# Tuning a nanobody against an HPt domain-containing protein

Target, an HPt domain-containing protein from Eubacteriales: MTVEQVYKNMDSDYASVKDRLQNDALIEKFLIKFLADESYANIFKNLEAQNLEEAFRAAHTLKGVCQNLGLDRLYKSSYDVTEALRNGKNDVTSEMMEKLESDYDITVSSIRELQ

Starting nanobody (VHH): QVQLQESGGGLVQAGGSLRLSCAASGRSISTFALGWYRQAPGKEREFVATIDWDLETFYADSVKGRFTISRDNAKNTVYLQMNSLKPEDTAVYYCAARLVFNITPEDDDDKPYLYWGQGTQVTVSS

Co-folded model of the target and the binder:
Amino acid sequence: MTVEQVYKNMDSDYASVKDRLQNDALIEKFLIKFLADESYANIFKNLEAQNLEEAFRAAHTLKGVCQNLGLDRLYKSSYDVTEALRNGKNDVTSEMMEKLESDYDITVSSIRELQ
Amino acid sequence: QVQLQESGGGLVQAGGSLRLSCAASGRSISTFALGWYRQAPGKEREFVATIDWDLETFYADSVKGRFTISRDNAKNTVYLQMNSLKPEDTAVYYCAARLVFNITPEDDDDKPYLYWGQGTQVTVSS
């Protein structure tokens, strides 16, 4: 599975990512490194612990990583969660979290096809 | 919030060597992916080399075996050792630093999390 095909499977713009990172081997390295990123899991852990500031920071990290790697589907859902938690509020809904989970599962499954 | 300054460029004979340095200020680059790019007159900027925070390196095929990228996090500096230089290596060389992971709300003022140096000229004469 090529890097370009993996981005297509994630409904994500490979051309934009290639323009930013310019090297498929580097893109692949970063995508595989994303599988070890803890920010997604930390959103859930901190929400369950009612640590809203830490949940916000985790969502923000996930969003930023998605922006850098061009994970466009997951970027949009993590953006919504980030804004729902910004400035100490908790406007997160179950629908938002379900979308985040679905987008995360699609993203991780697609990246694993590089291995 | 990161400023990058290249040095070490100049005029060199074919077959010679140069070592480029890129000093960062404003913030530690220890968690950044660091790279060198180059742009020859009338051409698009092209990738030369990158080194990540785990010290893994990637090179363009045109420089593999001749160039070596390295980093010194204690000095907040990235280097490019260029050996066996050819006239086609003539270009302006740019240092770049990209924050890929561990992005915090405090980093939002630095979007898109990619920083470029001003460039240093390397000229290789035959």

The site is mostly helical. The binder's CDR2 lies against target L26 and F30 and pairs its acidic side chains with target K29 and K33. CDR3 covers target F34, V65 and L69, forms backbone hydrogen bonds to target T61 and N68, and reaches target R57.

Residues are numbered sequentially along each chain, without an antibody scheme. All structures and binding effects here are computed, and none has been measured.

## 1. F58R

What happens when F58R puts a positive charge in place of a CDR2 ring?

Result: Predicted affinity is much lower, and the start remains the running best. Binder F58 rests against target A25, L26 and K29, whereas the variant cannot be placed reliably. Arginine probably gives up nonpolar packing while bringing like charge near target K29.

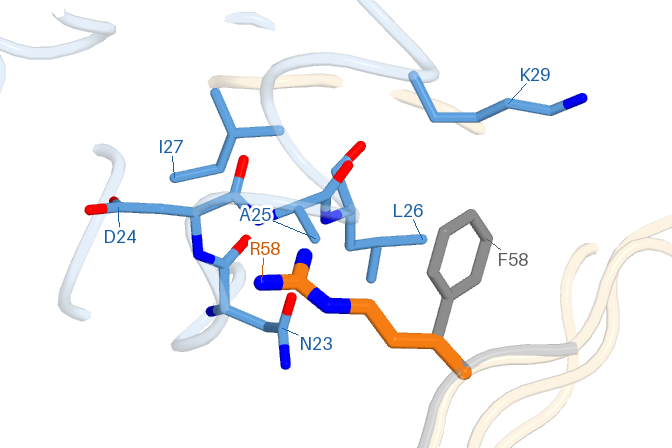
F58R is overlaid on the earlier pose, with the old side chain gray, the new one orange and target residues, including A25, L26 and K29, blue. Here and below, any dashes link polar atoms that lie close in one sampled model; the text counts only contacts that most of the models share.

## 2. R98F/Y113N

How does CDR3 respond to R98F/Y113N, which adds one ring and removes another?

Result: Predicted affinity is higher, and both replacements are carried forward. Binder R98 touches target L21 and hydrogen-bonds to the target R20 backbone. F98 gives up that bond and packs against target L21, F30 and N68. Binder Y113 only grazes target Q67 and N68, while N113 hydrogen-bonds to N68 through both backbone and side chain. The framework also gains contacts with target Q22, though CDR3 loses some with target H60. Either replacement, or both, could account for the gain.

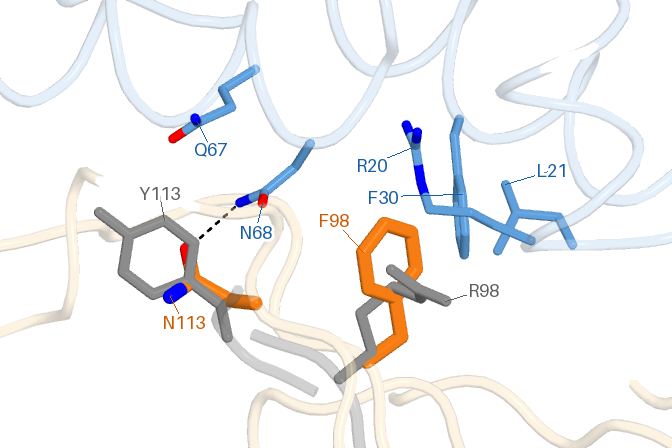
R98F/Y113N is shown with target R20, L21, F30, Q67 and N68.

## 3. F101I/D110G

What follows from shrinking two CDR3 side chains with F101I/D110G?

Result: This variant has lower predicted affinity and is dropped. Binder F101 sits among target K33, F34, V65 and L69, but I101 scarcely reaches V65. Binder G110 gains a backbone hydrogen bond to target Q67, while binder V100 loses its own to target N68. Vacating a largely hydrophobic pocket is the likely cost, although the pair does not isolate it.

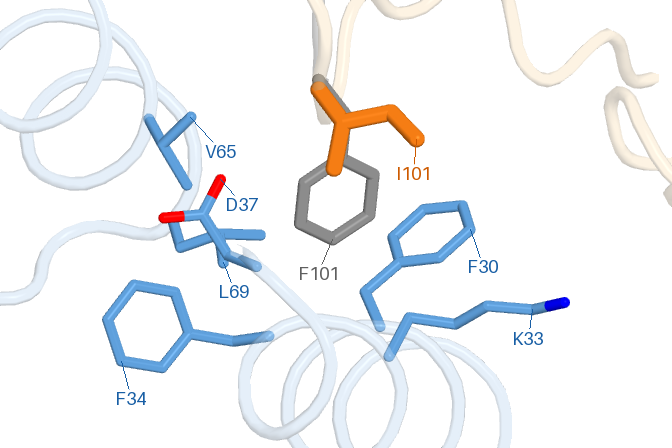
F101I is shown among target K33, F34, V65 and L69.

## 4. F101Y

What if F101Y keeps the ring and adds a hydroxyl?

Result: Predicted affinity is lower, so F101 stays. Binder Y101 hydrogen-bonds to the backbone of target F30 and F34 but loses contact with target L69. The backbone bonds from binder V100 to target N68 and binder F47 to target Q22 also disappear. Accommodating the hydroxyl may shift the loop at a cost the new bonds cannot repay.

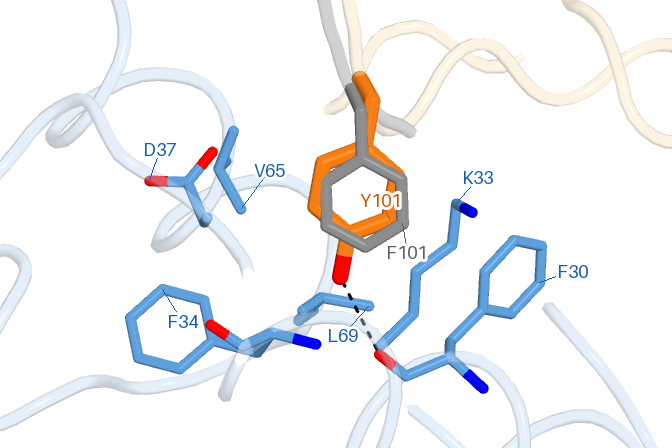
F101Y appears with target F30, K33, F34, V65 and L69.

## 5. W53D/D108P

Where does W53D/D108P lead, with an acid in CDR2 and a proline in CDR3?

Result: The pair gives higher predicted affinity and becomes the running best. Binder W53 lies against target F30 and K33. D53 instead forms a salt bridge with that lysine, as binder D52 now does too. Neither residue at binder position 108 keeps a steady target contact, but proline could stiffen the loop. This variant cannot separate the two effects.

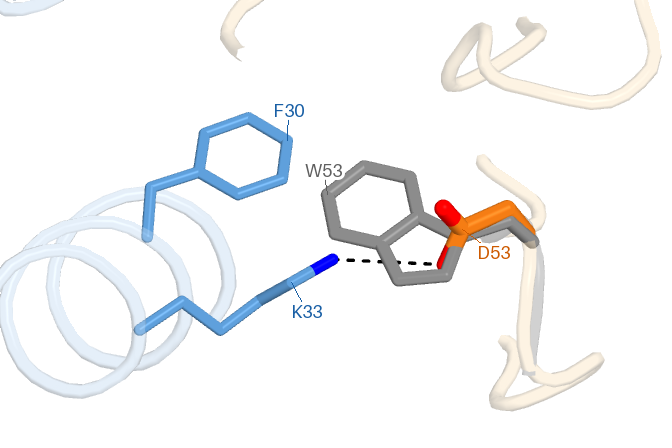
W53D is shown beside target F30 and K33.

## 6. F58R/D109S

How does arginine at binder position 58 fare in this background, as part of F58R/D109S?

Result: Predicted affinity is far lower, and neither replacement is kept. No dependable bound structure emerges. The variant removes both the ring that meets target A25, L26 and K29 and binder D109, which forms salt bridges with target K63 and R86. Given variant 1, F58R could be enough to explain the drop.

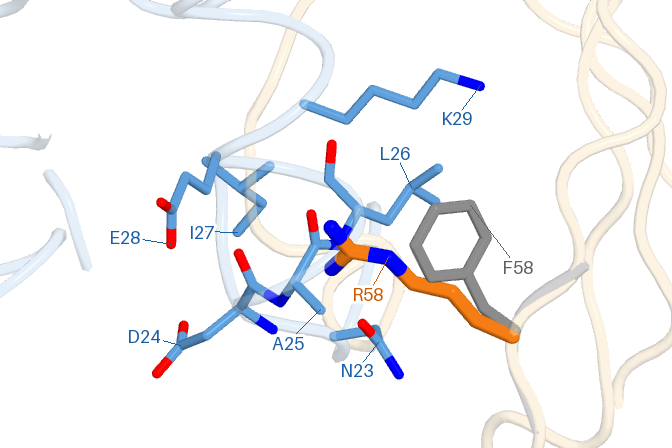
F58R is overlaid on the earlier pose near target A25, L26 and K29.

## 7. F98S

What does a small polar side chain do in CDR3 with F98S?

Result: Serine gives lower predicted affinity, so F98 remains. In the running best, binder F98 packs against target L21, which S98 hardly reaches. Binder D52 also loses its packing with target K29 and its salt bridge to target K33. Nonpolar bulk at position 98 seems to help seat the binder.

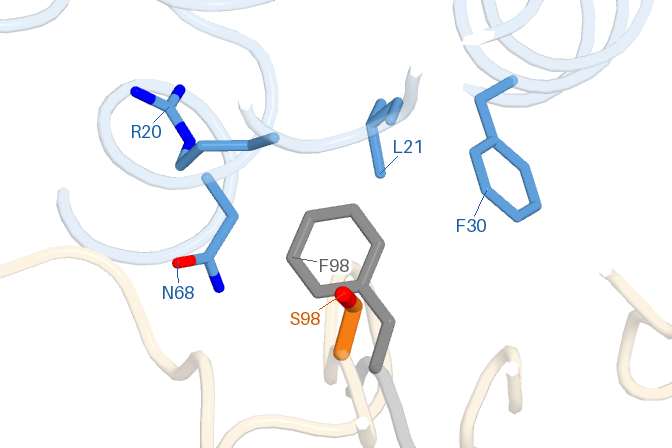
F98S is drawn with target R20, L21, F30 and N68.

## 8. F58Y/D107T

What comes of F58Y/D107T, which adds a hydroxyl to a CDR2 ring and removes a CDR3 charge?

Result: Predicted affinity is lower, and the running best stands. Binder Y58 keeps the contact with target A25 but loses L26 and K29. Binder position 107 only skims target H60 before and after. Suspicion therefore falls on the lost ring packing, which a new salt bridge from binder D54 to target K33 apparently cannot offset.

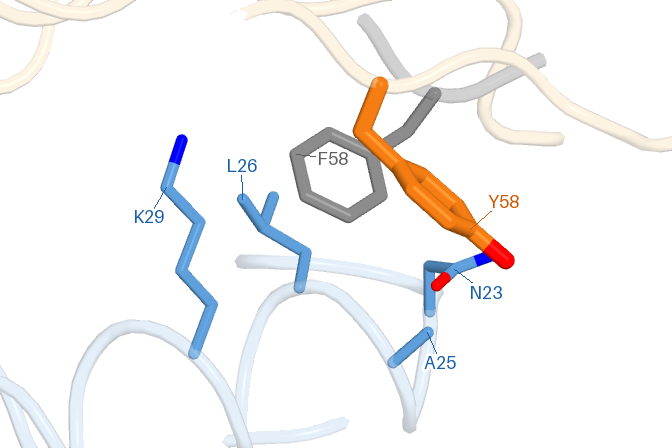
F58Y is shown next to target N23, A25, L26 and K29.

## 9. K111G

Does removing a CDR3 side chain with K111G matter?

Result: Predicted affinity is about the same, and K111 is retained. Binder K111 makes only glancing contact with target Q67, as G111 does with target Q67 and N68. The lysine side chain appears to contribute little.

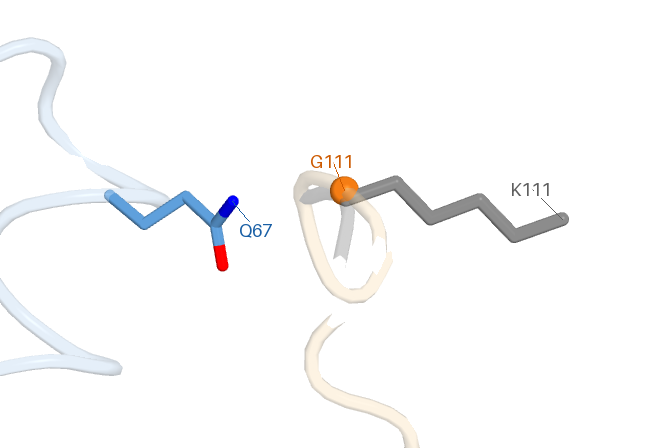
K111G appears beside target Q67.

## 10. D52L

What happens when D52L exchanges a CDR2 acid for a hydrophobic side chain?

Result: Predicted affinity is higher, making this the running best. Binder D52 forms salt bridges with target K29 and K33. L52 surrenders both, still touches K29 and adds packing against target F30. Exposed salt bridges often yield little because water competes for the charges, so covering the aromatic ring is plausibly worth more.

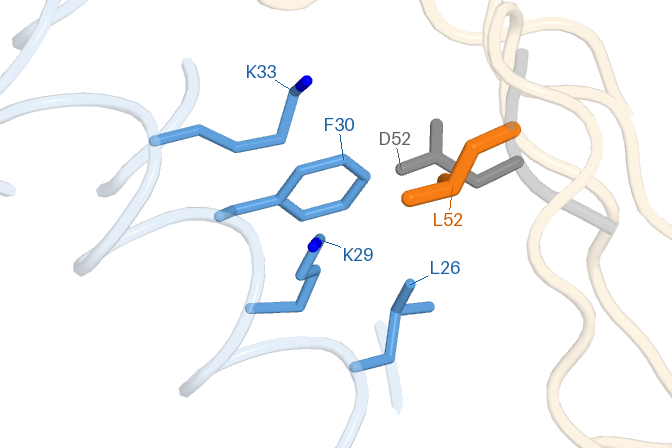
D52L is shown with target L26, K29, F30 and K33.

## 11. P112S

How does CDR3 take to a more flexible residue with P112S?

Result: The replacement leaves predicted affinity lower and is set aside. Binder P112 leans on target R20, whereas S112 finds no lasting contact. Its neighbor N113 also loses its backbone bond and packing with target N68. Nonpolar contact at position 112 may help hold this stretch in place.

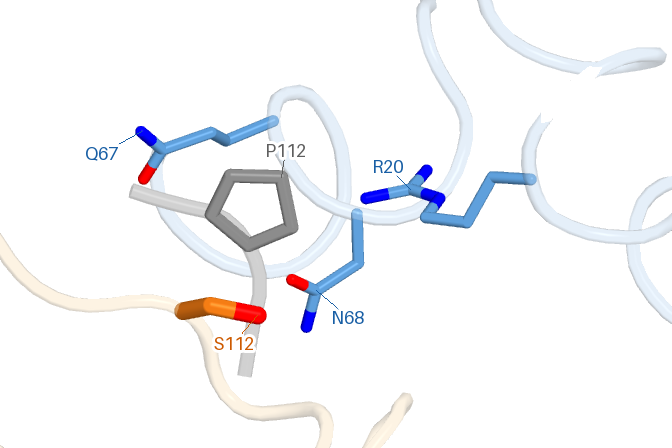
P112S is drawn near target R20, Q67 and N68.

## 12. K111E/P112L

What if the proline becomes leucine and the adjacent charge is reversed, in K111E/P112L?

Result: Predicted affinity is essentially unchanged, so the running best stays. Binder L112 preserves packing with target R20 and adds Q67. Binder E111 makes the same backbone bond to target Q67 that K111 now makes. Together with variant 11, this suggests that packing at position 112 matters more than proline's rigidity, although the two replacements could be offsetting each other.

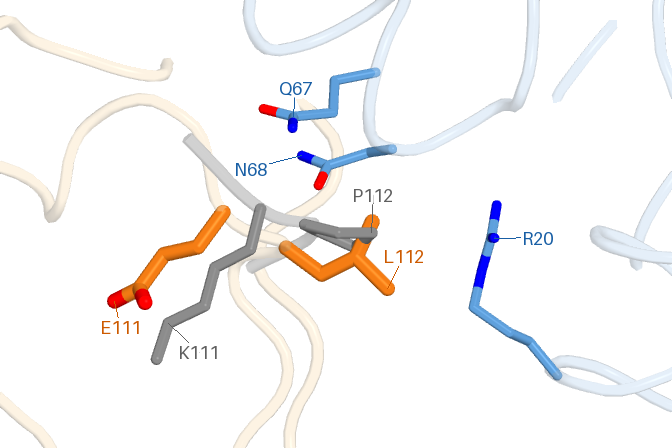
K111E/P112L is shown with target R20, Q67 and N68.

## 13. K111Q/N113K

What is the effect of moving a positive charge along CDR3 with K111Q/N113K?

Result: Predicted affinity comes out lower, and both replacements are discarded. Binder K113 keeps the backbone bond to target N68 but lacks asparagine's side-chain bond and packing. Binder Q111 loses the backbone bond to target Q67. Since position 111 tolerates other replacements, N113K is the likelier cause.

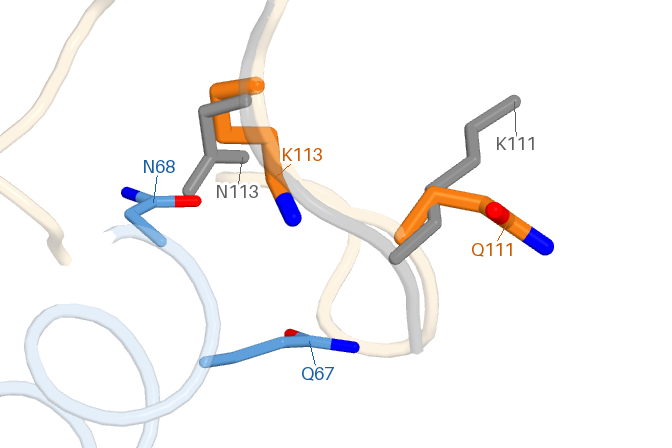
K111Q/N113K appears beside target Q67 and N68.

## 14. D53W

With leucine now at binder position 52, what does restoring tryptophan through D53W do?

Result: Predicted affinity is higher, and the variant becomes the running best. By now binder D53 only brushes target K33. W53 packs against both target F30 and K33, although binder L52 loses contact with target K29. The broad ring probably covers this surface better. The gain in variant 5 may thus have come from D108P, but the changed neighbor leaves that uncertain.

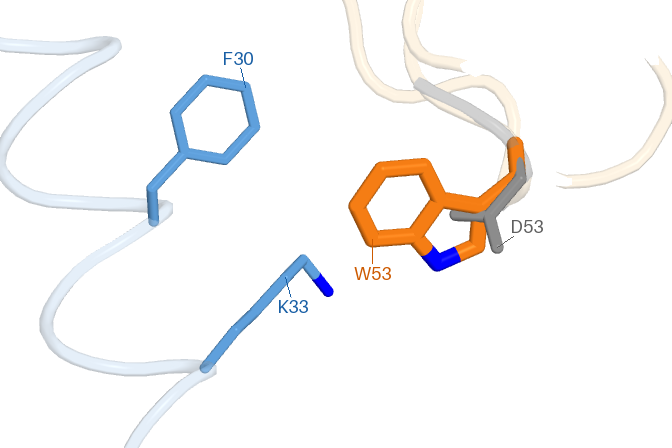
D53W is shown against target F30 and K33.

## 15. N113E

How does a longer, acidic side chain compare in N113E?

Result: Glutamate gives lower predicted affinity, so N113 stays. Binder N113 holds target N68 through packing and through backbone and side-chain hydrogen bonds, while E113 hardly meets it. With lysine also disfavored in variant 13, a short neutral amide seems to fit better than a long side chain of either charge.

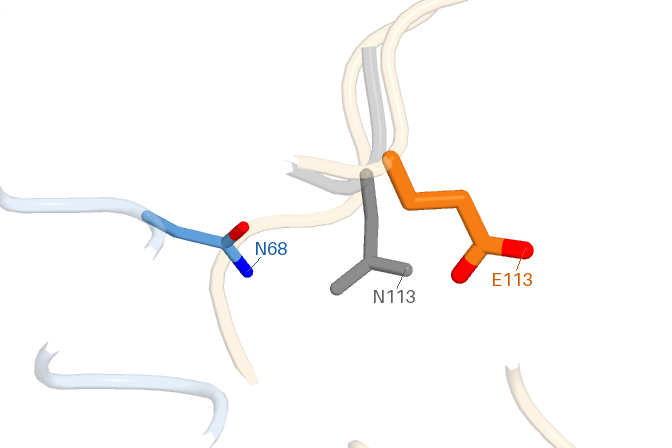
N113E is drawn with target N68.

## 16. L99I/P105T

What do two beta-branched residues bring to CDR3 in L99I/P105T?

Result: Predicted affinity is lower, and the running best is unchanged. Binder I99 keeps the backbone bond that L99 makes to target N68. Binder P105 packs against target F56 and R57, while T105 exchanges R57 for H60. Other CDR3 contacts are gained, so the contacts do not clearly explain the decline.

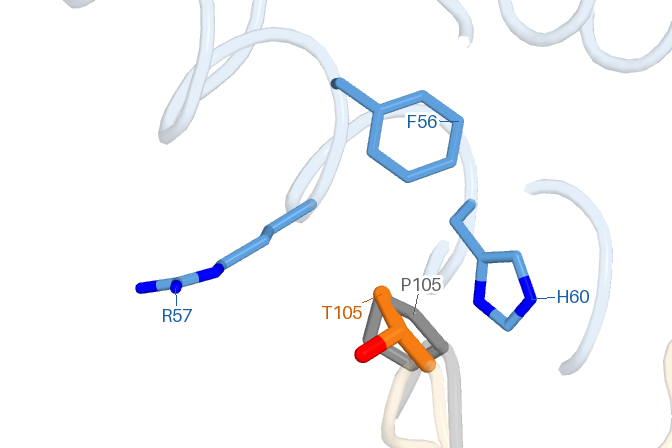
P105T is shown near target F56, R57 and H60.

## The overall best design

Variant 14 is the best overall. It differs from the start by D52L/R98F/D108P/Y113N, with much higher predicted affinity and a confidently modelled interface.

Final sequence: QVQLQESGGGLVQAGGSLRLSCAASGRSISTFALGWYRQAPGKEREFVATILWDLETFYADSVKGRFTISRDNAKNTVYLQMNSLKPEDTAVYYCAAFLVFNITPEDPDDKPNLYWGQGTQVTVSS

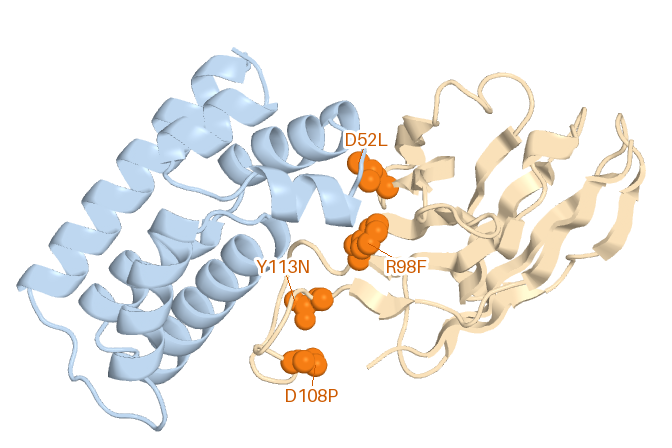
The final complex shows the target in pale blue and the binder in pale orange, with side chains that differ from the start as orange spheres.

## What this target wants

The predictions favor hydrophobic cover across the site. Binder F58 lies on target A25, L26 and K29, binder L52 and W53 on target F30, binder F98 on target L21, and binder F101 among target F34, V65 and L69.

They also favor hydrogen bonds to target N68, from the backbone of binder L99 and V100 and from asparagine at 113, with a nonpolar residue at binder 112 against target R20. The best design keeps prolines at 105 and 108, though neither is tested alone. Its acidic D54, E56, E106 and D109 pair with target K33, K29, R57 and both K63 and R86, respectively. Binder position 111 is comparatively tolerant.

The predictions argue most strongly against arginine at binder 58. They also disfavor serine at 98 or 112, long charged side chains at 113, tyrosine at 101 and, less certainly, isoleucine at 101 or tyrosine at 58. Around target F30 and F34, they favor well-fitted nonpolar packing over an extra hydrogen bond or salt bridge.